The target is a putative peptidoglycan binding domain-containing protein from Lentzea, possibly a single domain of it, with the sequence: MTDDWGDEGELSRSTFPNSSATGIWQKVLYADGYLTVNDIDCRFGPGTESATIRWQAARGLGDDGRVGPLTFGRADNQLRATSDPEIFRYDGTNHDEYFLRVNGRYELFPGHVAYYRSISSAC

The starting binder is a nanobody (VHH) of 117 residues: QVQLQESGGGLVQPGGSLRLSCAASGFTFSTSSMRWYRQAPGEEREFVAFISSDGILINYADSVKGRFTISRDNGKNTLYLQMNSLKPEDTAVYFCVAGLATGTQSWGQGTQVTVSS

This is the structural model for those sequences.
Amino acid sequence: MTDDWGDEGELSRSTFPNSSATGIWQKVLYADGYLTVNDIDCRFGPGTESATIRWQAARGLGDDGRVGPLTFGRADNQLRATSDPEIFRYDGTNHDEYFLRVNGRYELFPGHVAYYRSISSAC
Amino acid sequence: QVQLQESGGGLVQPGGSLRLSCAASGFTFSTSSMRWYRQAPGEEREFVAFISSDGILINYADSVKGRFTISRDNGKNTLYLQMNSLKPEDTAVYFCVAGLATGTQSWGQGTQVTVSS
């Protein structure tokens, strides 16, 4: 998962539903108050879909519960650099959330690159 | 030129403790996230611990949680790993790893830790 979120495909209940990239998206939903910390499980289920629909509707996006380039790119544009070049901050409505990026790739947990095609053991 | 020099490794009995240090130079330590990795003979390198530049974000591998403590002193450009309750499974070369402003990582030469009865 590279520095342009949404470039590698779509997340949904039917597309890459069990993936560490889903975990990255769930951290955004948590930060904006649509999920709890326990919902960050790397599994795109009905709860994540419902939260995604609400997130999209609040931002005037197509609210289909599918995380394509427009949805993921909207969240990506809200990342802010920190003084640490590997750490990016998402200032969510309810929580500040931090994302680690190493060699142009986002990591869900240190040493665990986020992928569309696999789930991390750190989930 | 980036330099990372680990020290404090050695031979210790099971249940013992060691404190590793990593002296850093040639980059802005105070804005770099830092890591410890380890490598046992015949194994791939394994993540051990992470600390952000300001010390607020800290993560550990599950195998070391509760036994190891990562810390840093930005005034001395030094990274630390306090290792308690050591087990034979902790035997490895331990590497200091710096996150650089370029977005890449720099690795030290490593220090040997051997836990043996």

The target site consists mostly of loops. One, from S83 to E86, carries the acidic D84 and E86, while the other loop residues are V102, N103 and L108 to G111. Strands contribute I87, Y98 and L100, and a helix contributes K27. Numbering is sequential along each chain and follows no antibody scheme.

All structures and binding effects described here are computed, not measured. Each step makes one or more replacements in the parent, the best binder up to that point, and is judged against it.

## Step 1: Q105H

With Q105H in CDR3, the binder is predicted to bind far better. The starting design cannot be placed reliably on the target, whereas the variant docks with H105 hydrogen-bonded to target E86. The imidazole ring plausibly presents a well-placed donor to the carboxylate. This variant becomes the parent.

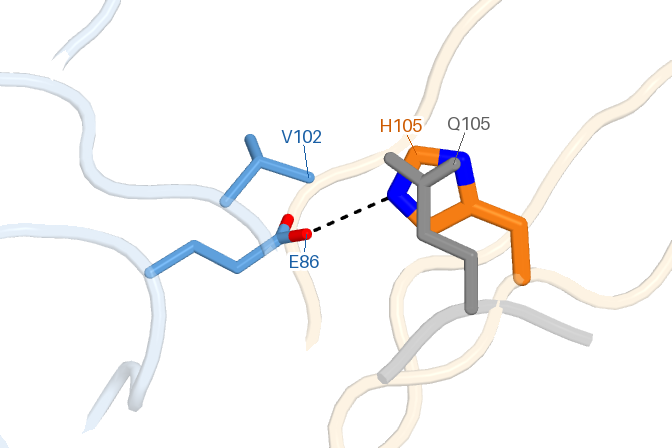
Q105H beside target E86 and V102, with the old side chain in gray, the new one in orange and target residues in blue. Each close-up shows one of several predicted models, with close polar atoms joined by dashes; some don't hold up in repeat predictions, and the text doesn't count them.

## Step 2: S33H, F50Y and I56V

The modelled consequence of S33H in CDR1 with F50Y and I56V in CDR2 is a large loss of binding. In the parent, S33 hydrogen-bonds to target D84, F50 rests against target I87, L100 and P110, and I56 meets target Y98. The variant has no dependable binding mode, and the three effects cannot be separated.

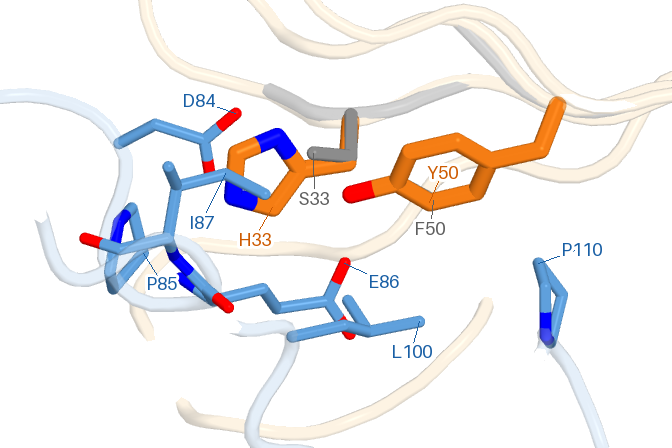
F50Y and S33H laid onto the parent's pose, with target D84, P85, E86, I87, L100 and P110.

## Step 3: S33N

The S33N variant is predicted to lose much of its affinity. S33 makes both backbone and side-chain hydrogen bonds with target D84, but with asparagine the binder's placement becomes uncertain. Since an amide can also donate hydrogen bonds, size or geometry is the likelier problem.

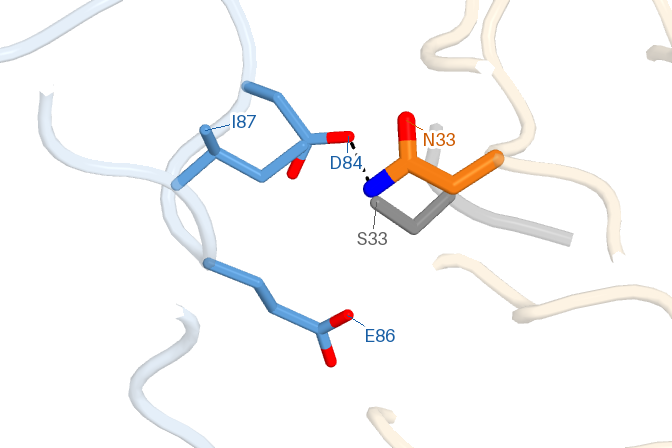
S33N with target D84, E86 and I87.

## Step 4: S32D, S52T and S53Y

With S32D in CDR1 and S52T and S53Y in CDR2, modelled binding drops steeply. The parent's S32 grazes target D84, S52 lies against target I87, and S53 hydrogen-bonds to target D84. No reliable complex emerges. Either added negative charge or aromatic bulk near that aspartate could contribute.

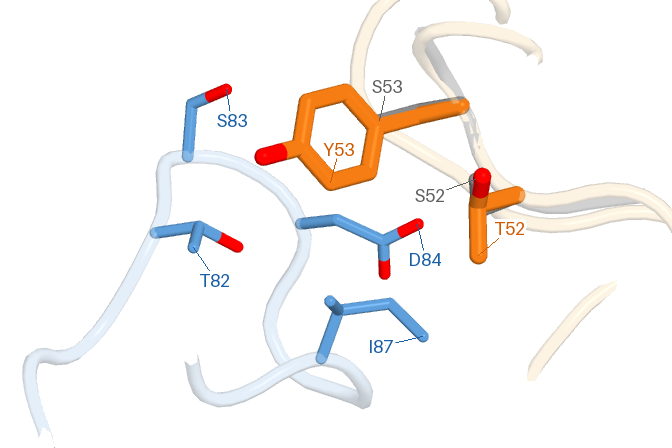
S53Y and S52T laid onto the parent's pose, with target T82, S83, D84 and I87.

## Step 5: S53H

S53H is expected to weaken the complex greatly. S53 fits against target D84 with backbone and side-chain hydrogen bonds, whereas the histidine variant finds no settled position. A rigid ring may be too large for this close approach.

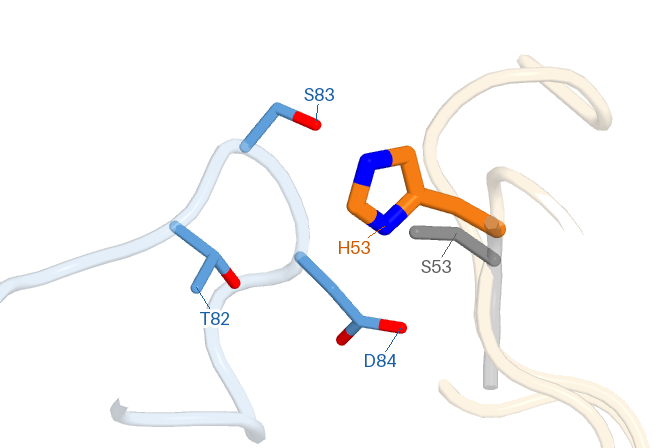
S53H with target T82, S83 and D84.

## Step 6: S53R, I56L and H105S

The variant carrying S53R, I56L and H105S is computed to bind far worse. The replacements alter the partners of target D84, Y98 and E86, respectively, and docking becomes unreliable. None can be blamed individually.

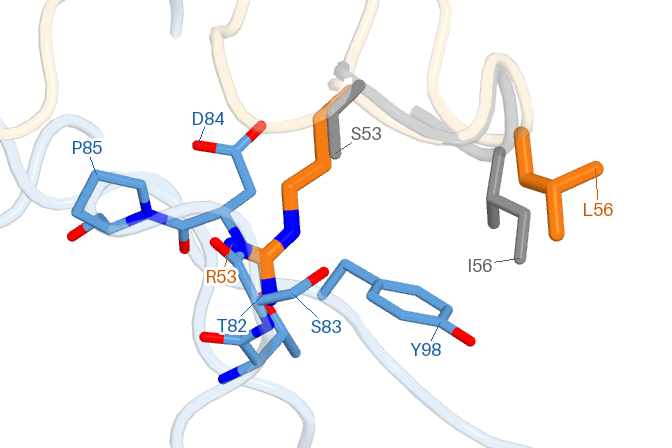
S53R and I56L laid onto the parent's pose, with target T82, S83, D84, P85 and Y98.

## Step 7: S33K

With S33K in place, predicted binding is far weaker. Lysine might seem suited to an acidic loop, yet exchanging the serine bonded to target D84 leaves no trustworthy arrangement. Close fit appears to matter more here than complementary charge.

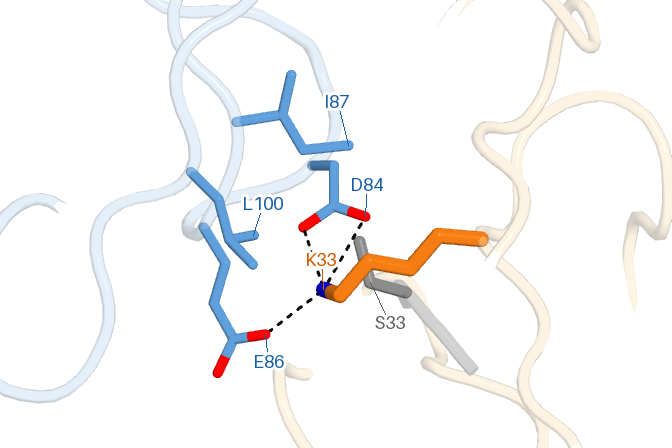
S33K with target D84, E86, I87 and L100.

## Step 8: I56D

I56D brings a large predicted loss in complex formation. I56 lies against target Y98, while the aspartate variant cannot be positioned with confidence. A carboxylate is costly to desolvate and is probably a poor partner for that aromatic ring.

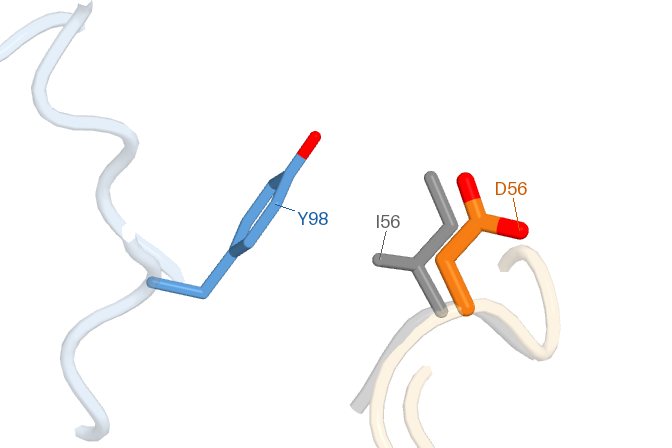
I56D laid onto the parent's pose, with target Y98.

## Step 9: S53N, N59Y and A101K

The variant combining S53N and N59Y in CDR2 with A101K in CDR3 is predicted to gain substantial affinity. N53 stays against target D84 and keeps the backbone hydrogen bond, but trades the other bond for one to target S83. Y59, like N59, contacts target F109 and P110, and K101, like A101, only brushes target P85. Binder T31 loses its packing against target S83.

Tyrosine plausibly covers the phenylalanine and proline rings better than asparagine does, although no variant isolates the source of the gain. All three replacements pass into the new parent.

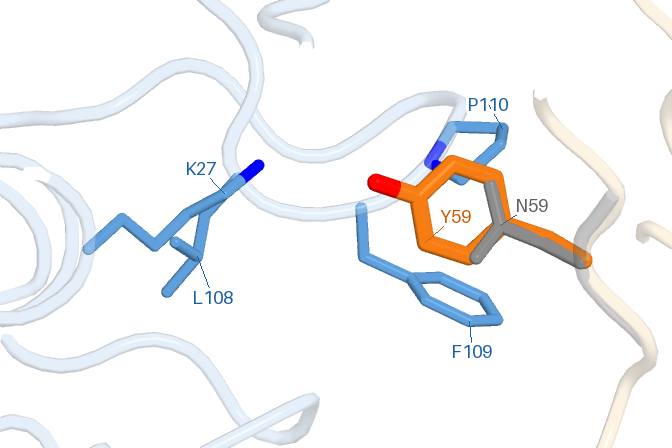
N59Y with target K27, L108, F109 and P110.

## Step 10: S32N

With S32N, modelled binding drops. Both residues make only marginal contact with target D84, but the neighbouring binder residue S33 exchanges a hydrogen bond to D84 for one to target E86. The cost therefore seems indirect.

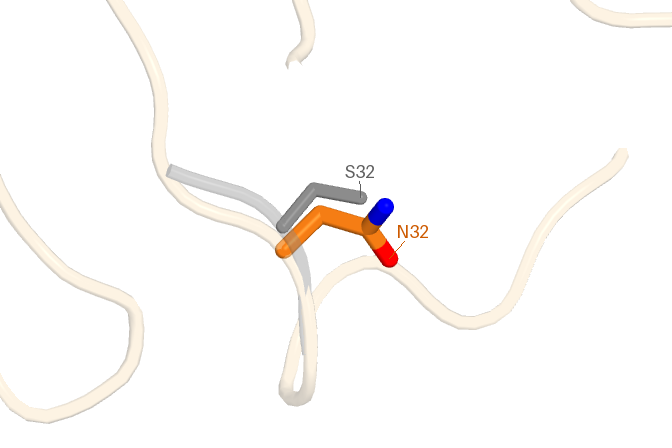
S32N, with no target residue near enough to be drawn.

## Step 11: S33T

S33T is expected to weaken the complex severely. T33 hydrogen-bonds to target E86 and touches target I87, but lacks serine's bonds to target D84. A single added methyl group apparently redirects the residue, and the new contacts do not seem to compensate.

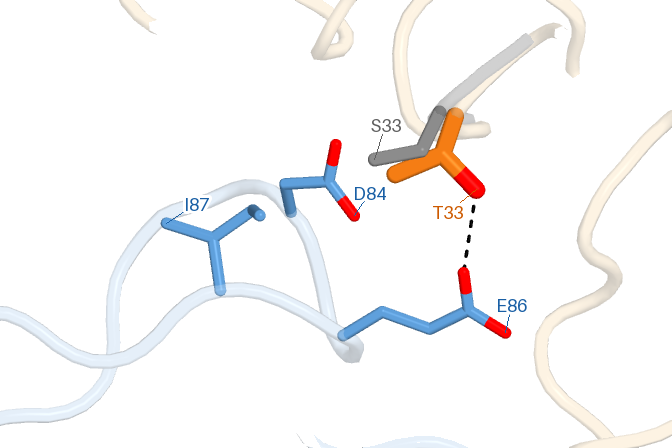
S33T with target D84, E86 and I87.

## Step 12: T31S

The CDR1 variant T31S is computed to bind about as well as the parent. Either side chain merely skims target S83, D84 and P85, so the methyl group probably contributes little. The parent keeps T31.

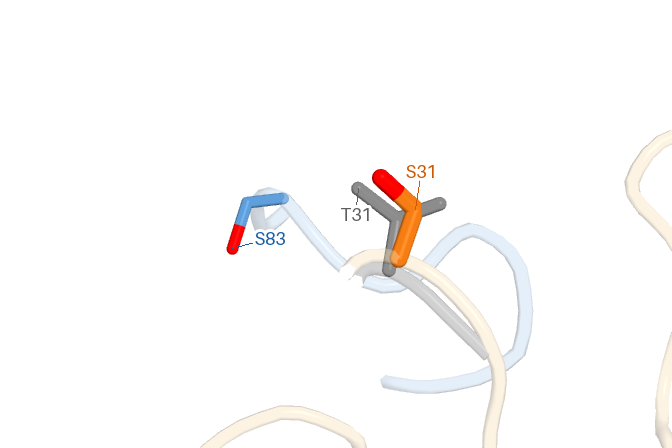
T31S with target S83.

## Step 13: L57F

With L57F in CDR2, the binder is predicted to bind less well. F57 presses against target I87 and Y98, which leucine scarcely reaches, but the binder's framework residue F47 loses contact with target F109. Accommodating the ring may shift the binder at the expense of packing elsewhere.

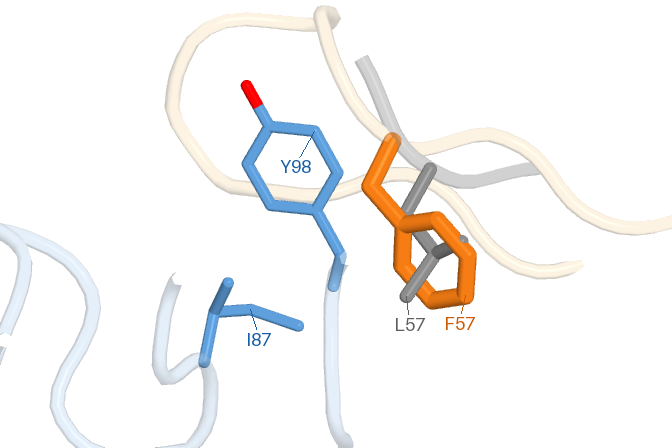
L57F with target I87 and Y98.

## Step 14: H105R

The computed consequence of H105R is a large loss of binding. H105 hydrogen-bonds to target E86, and although arginine could in principle form a salt bridge there, the variant has no well-defined placement. Its length may be unsuitable.

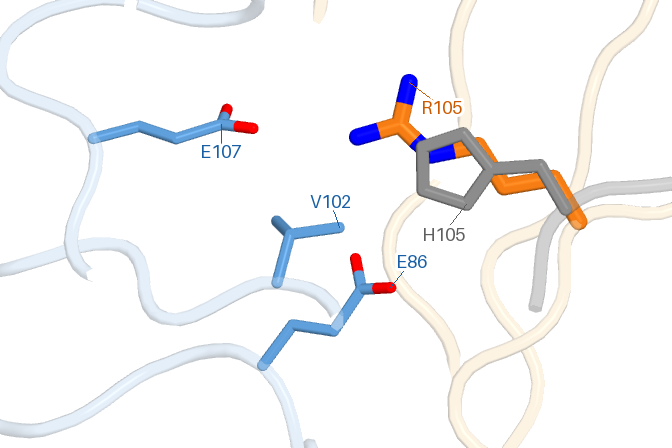
H105R with target E86, V102 and E107.

## Step 15: H105L

The H105L variant is predicted to lose affinity. Leucine gives up the hydrogen bond to target E86 and leans on target V102 instead. This hydrophobic contact may compensate in part, which would explain a milder loss than with arginine.

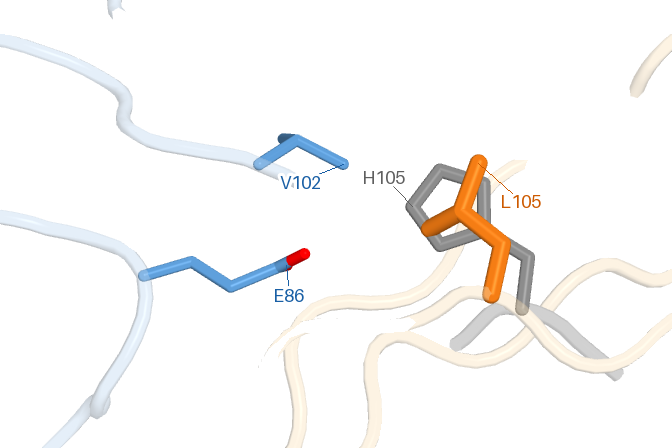
H105L with target E86 and V102.

## Step 16: T31I

With T31I, modelled binding holds roughly steady. Isoleucine settles against target P85, in place of threonine's glancing contacts with target S83, D84 and P85. The added packing brings no evident benefit, and the parent is retained.

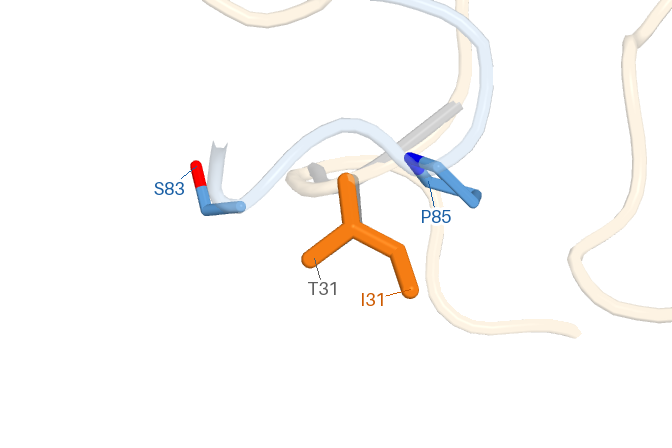
T31I with target S83 and P85.

## Step 17: T31Y, S52T and L57F

Together, T31Y, S52T and L57F are expected to weaken the complex greatly. Y31 remains at the fringe of target S83 to P85, T52 keeps serine's contact with target I87, and F57 lies against target Y98. Binder G103 gains a backbone-to-backbone hydrogen bond with target N103, but F47 and I56 lose their packing against target F109 and Y98, respectively. The loss exceeds that of L57F alone, suggesting that at least one other replacement adds to it.

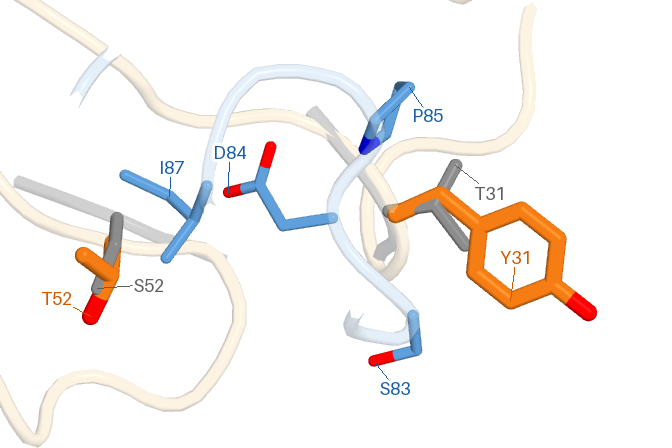
T31Y and S52T with target S83, D84, P85 and I87.

## Step 18: F50N

The F50N variant is computed to bind far worse. F50 spans target I87, L100 and P110, whereas N50 reaches only P110. The backbone bond between binder G103 and target N103 appears again, but seemingly cannot offset the lost hydrophobic coverage.

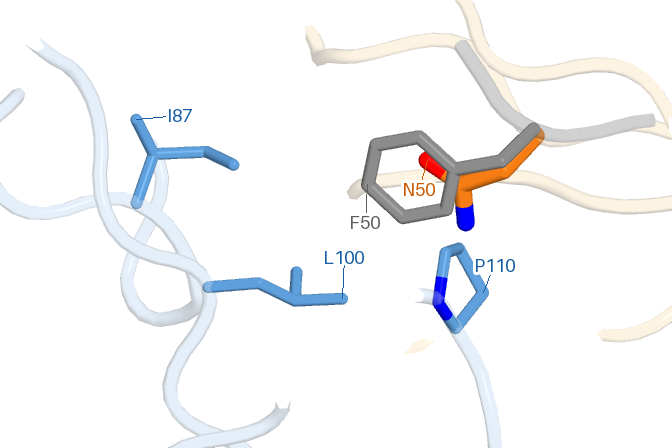
F50N with target I87, L100 and P110.

## Step 19: L57V

With L57V in place, the binder is predicted to bind better. Although smaller, valine sits against target I87 and Y98, which leucine only grazes. Phenylalanine also reaches both, so valine's advantage plausibly lies in doing so without costing contacts elsewhere. The replacement is kept.

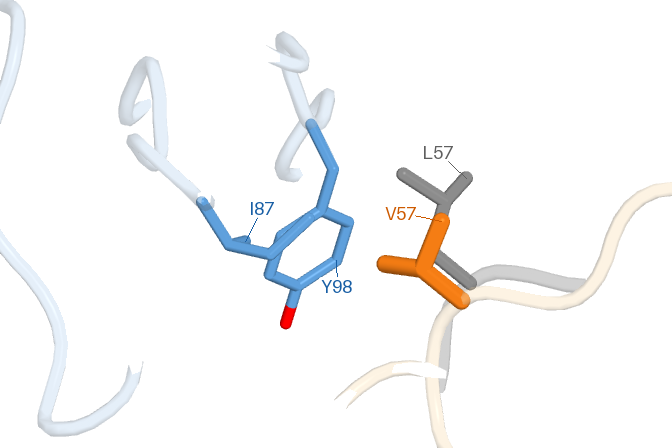
L57V with target I87 and Y98.

## The resulting design

The best design carries S53N, L57V, N59Y, A101K and Q105H. It has a confidently modelled interface and is predicted to bind far better than the starting nanobody.

Its sequence is: QVQLQESGGGLVQPGGSLRLSCAASGFTFSTSSMRWYRQAPGEEREFVAFISNDGIVIYYADSVKGRFTISRDNGKNTLYLQMNSLKPEDTAVYFCVAGLKTGTHSWGQGTQVTVSS

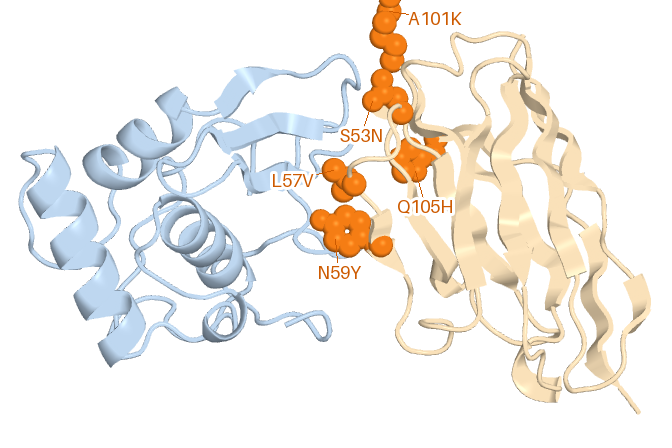
The whole final complex, with the target in pale blue, the binder in pale orange and side chains that differ from the start as orange spheres.

## What the target wants from a binder

Against the target's acidic loop, the predictions favor closely fitted hydrogen-bonding side chains. Binder S33 engages target D84, and no replacement tried there is tolerated. Position 53 suits a compact polar residue, serine or asparagine, with N53 bonding to both target S83 and D84. Target E86 forms a salt bridge with binder R35, which is never varied, and a hydrogen bond with H105, the best residue tried at that position.

Against the hydrophobic surface, the predictions favor phenylalanine at binder position 50, over target I87, L100 and P110, and the branched aliphatic I56 and V57 beside target Y98. Binder S52 and V57 adjoin target I87, while the aromatic F47 and Y59 cover target F109 and P110, although the separate contributions of S52, F47 and Y59 are untested. Binder position 31 accepts serine, threonine or isoleucine about equally.

The predictions disfavor enlarging binder S32 or S33, placing a ring at 53 or 57, and putting asparagine at 50 or aspartate at 56. They also disfavor long cationic side chains at 33 and 105, despite the nearby acids, which suggests that charge cannot substitute for fit at this site.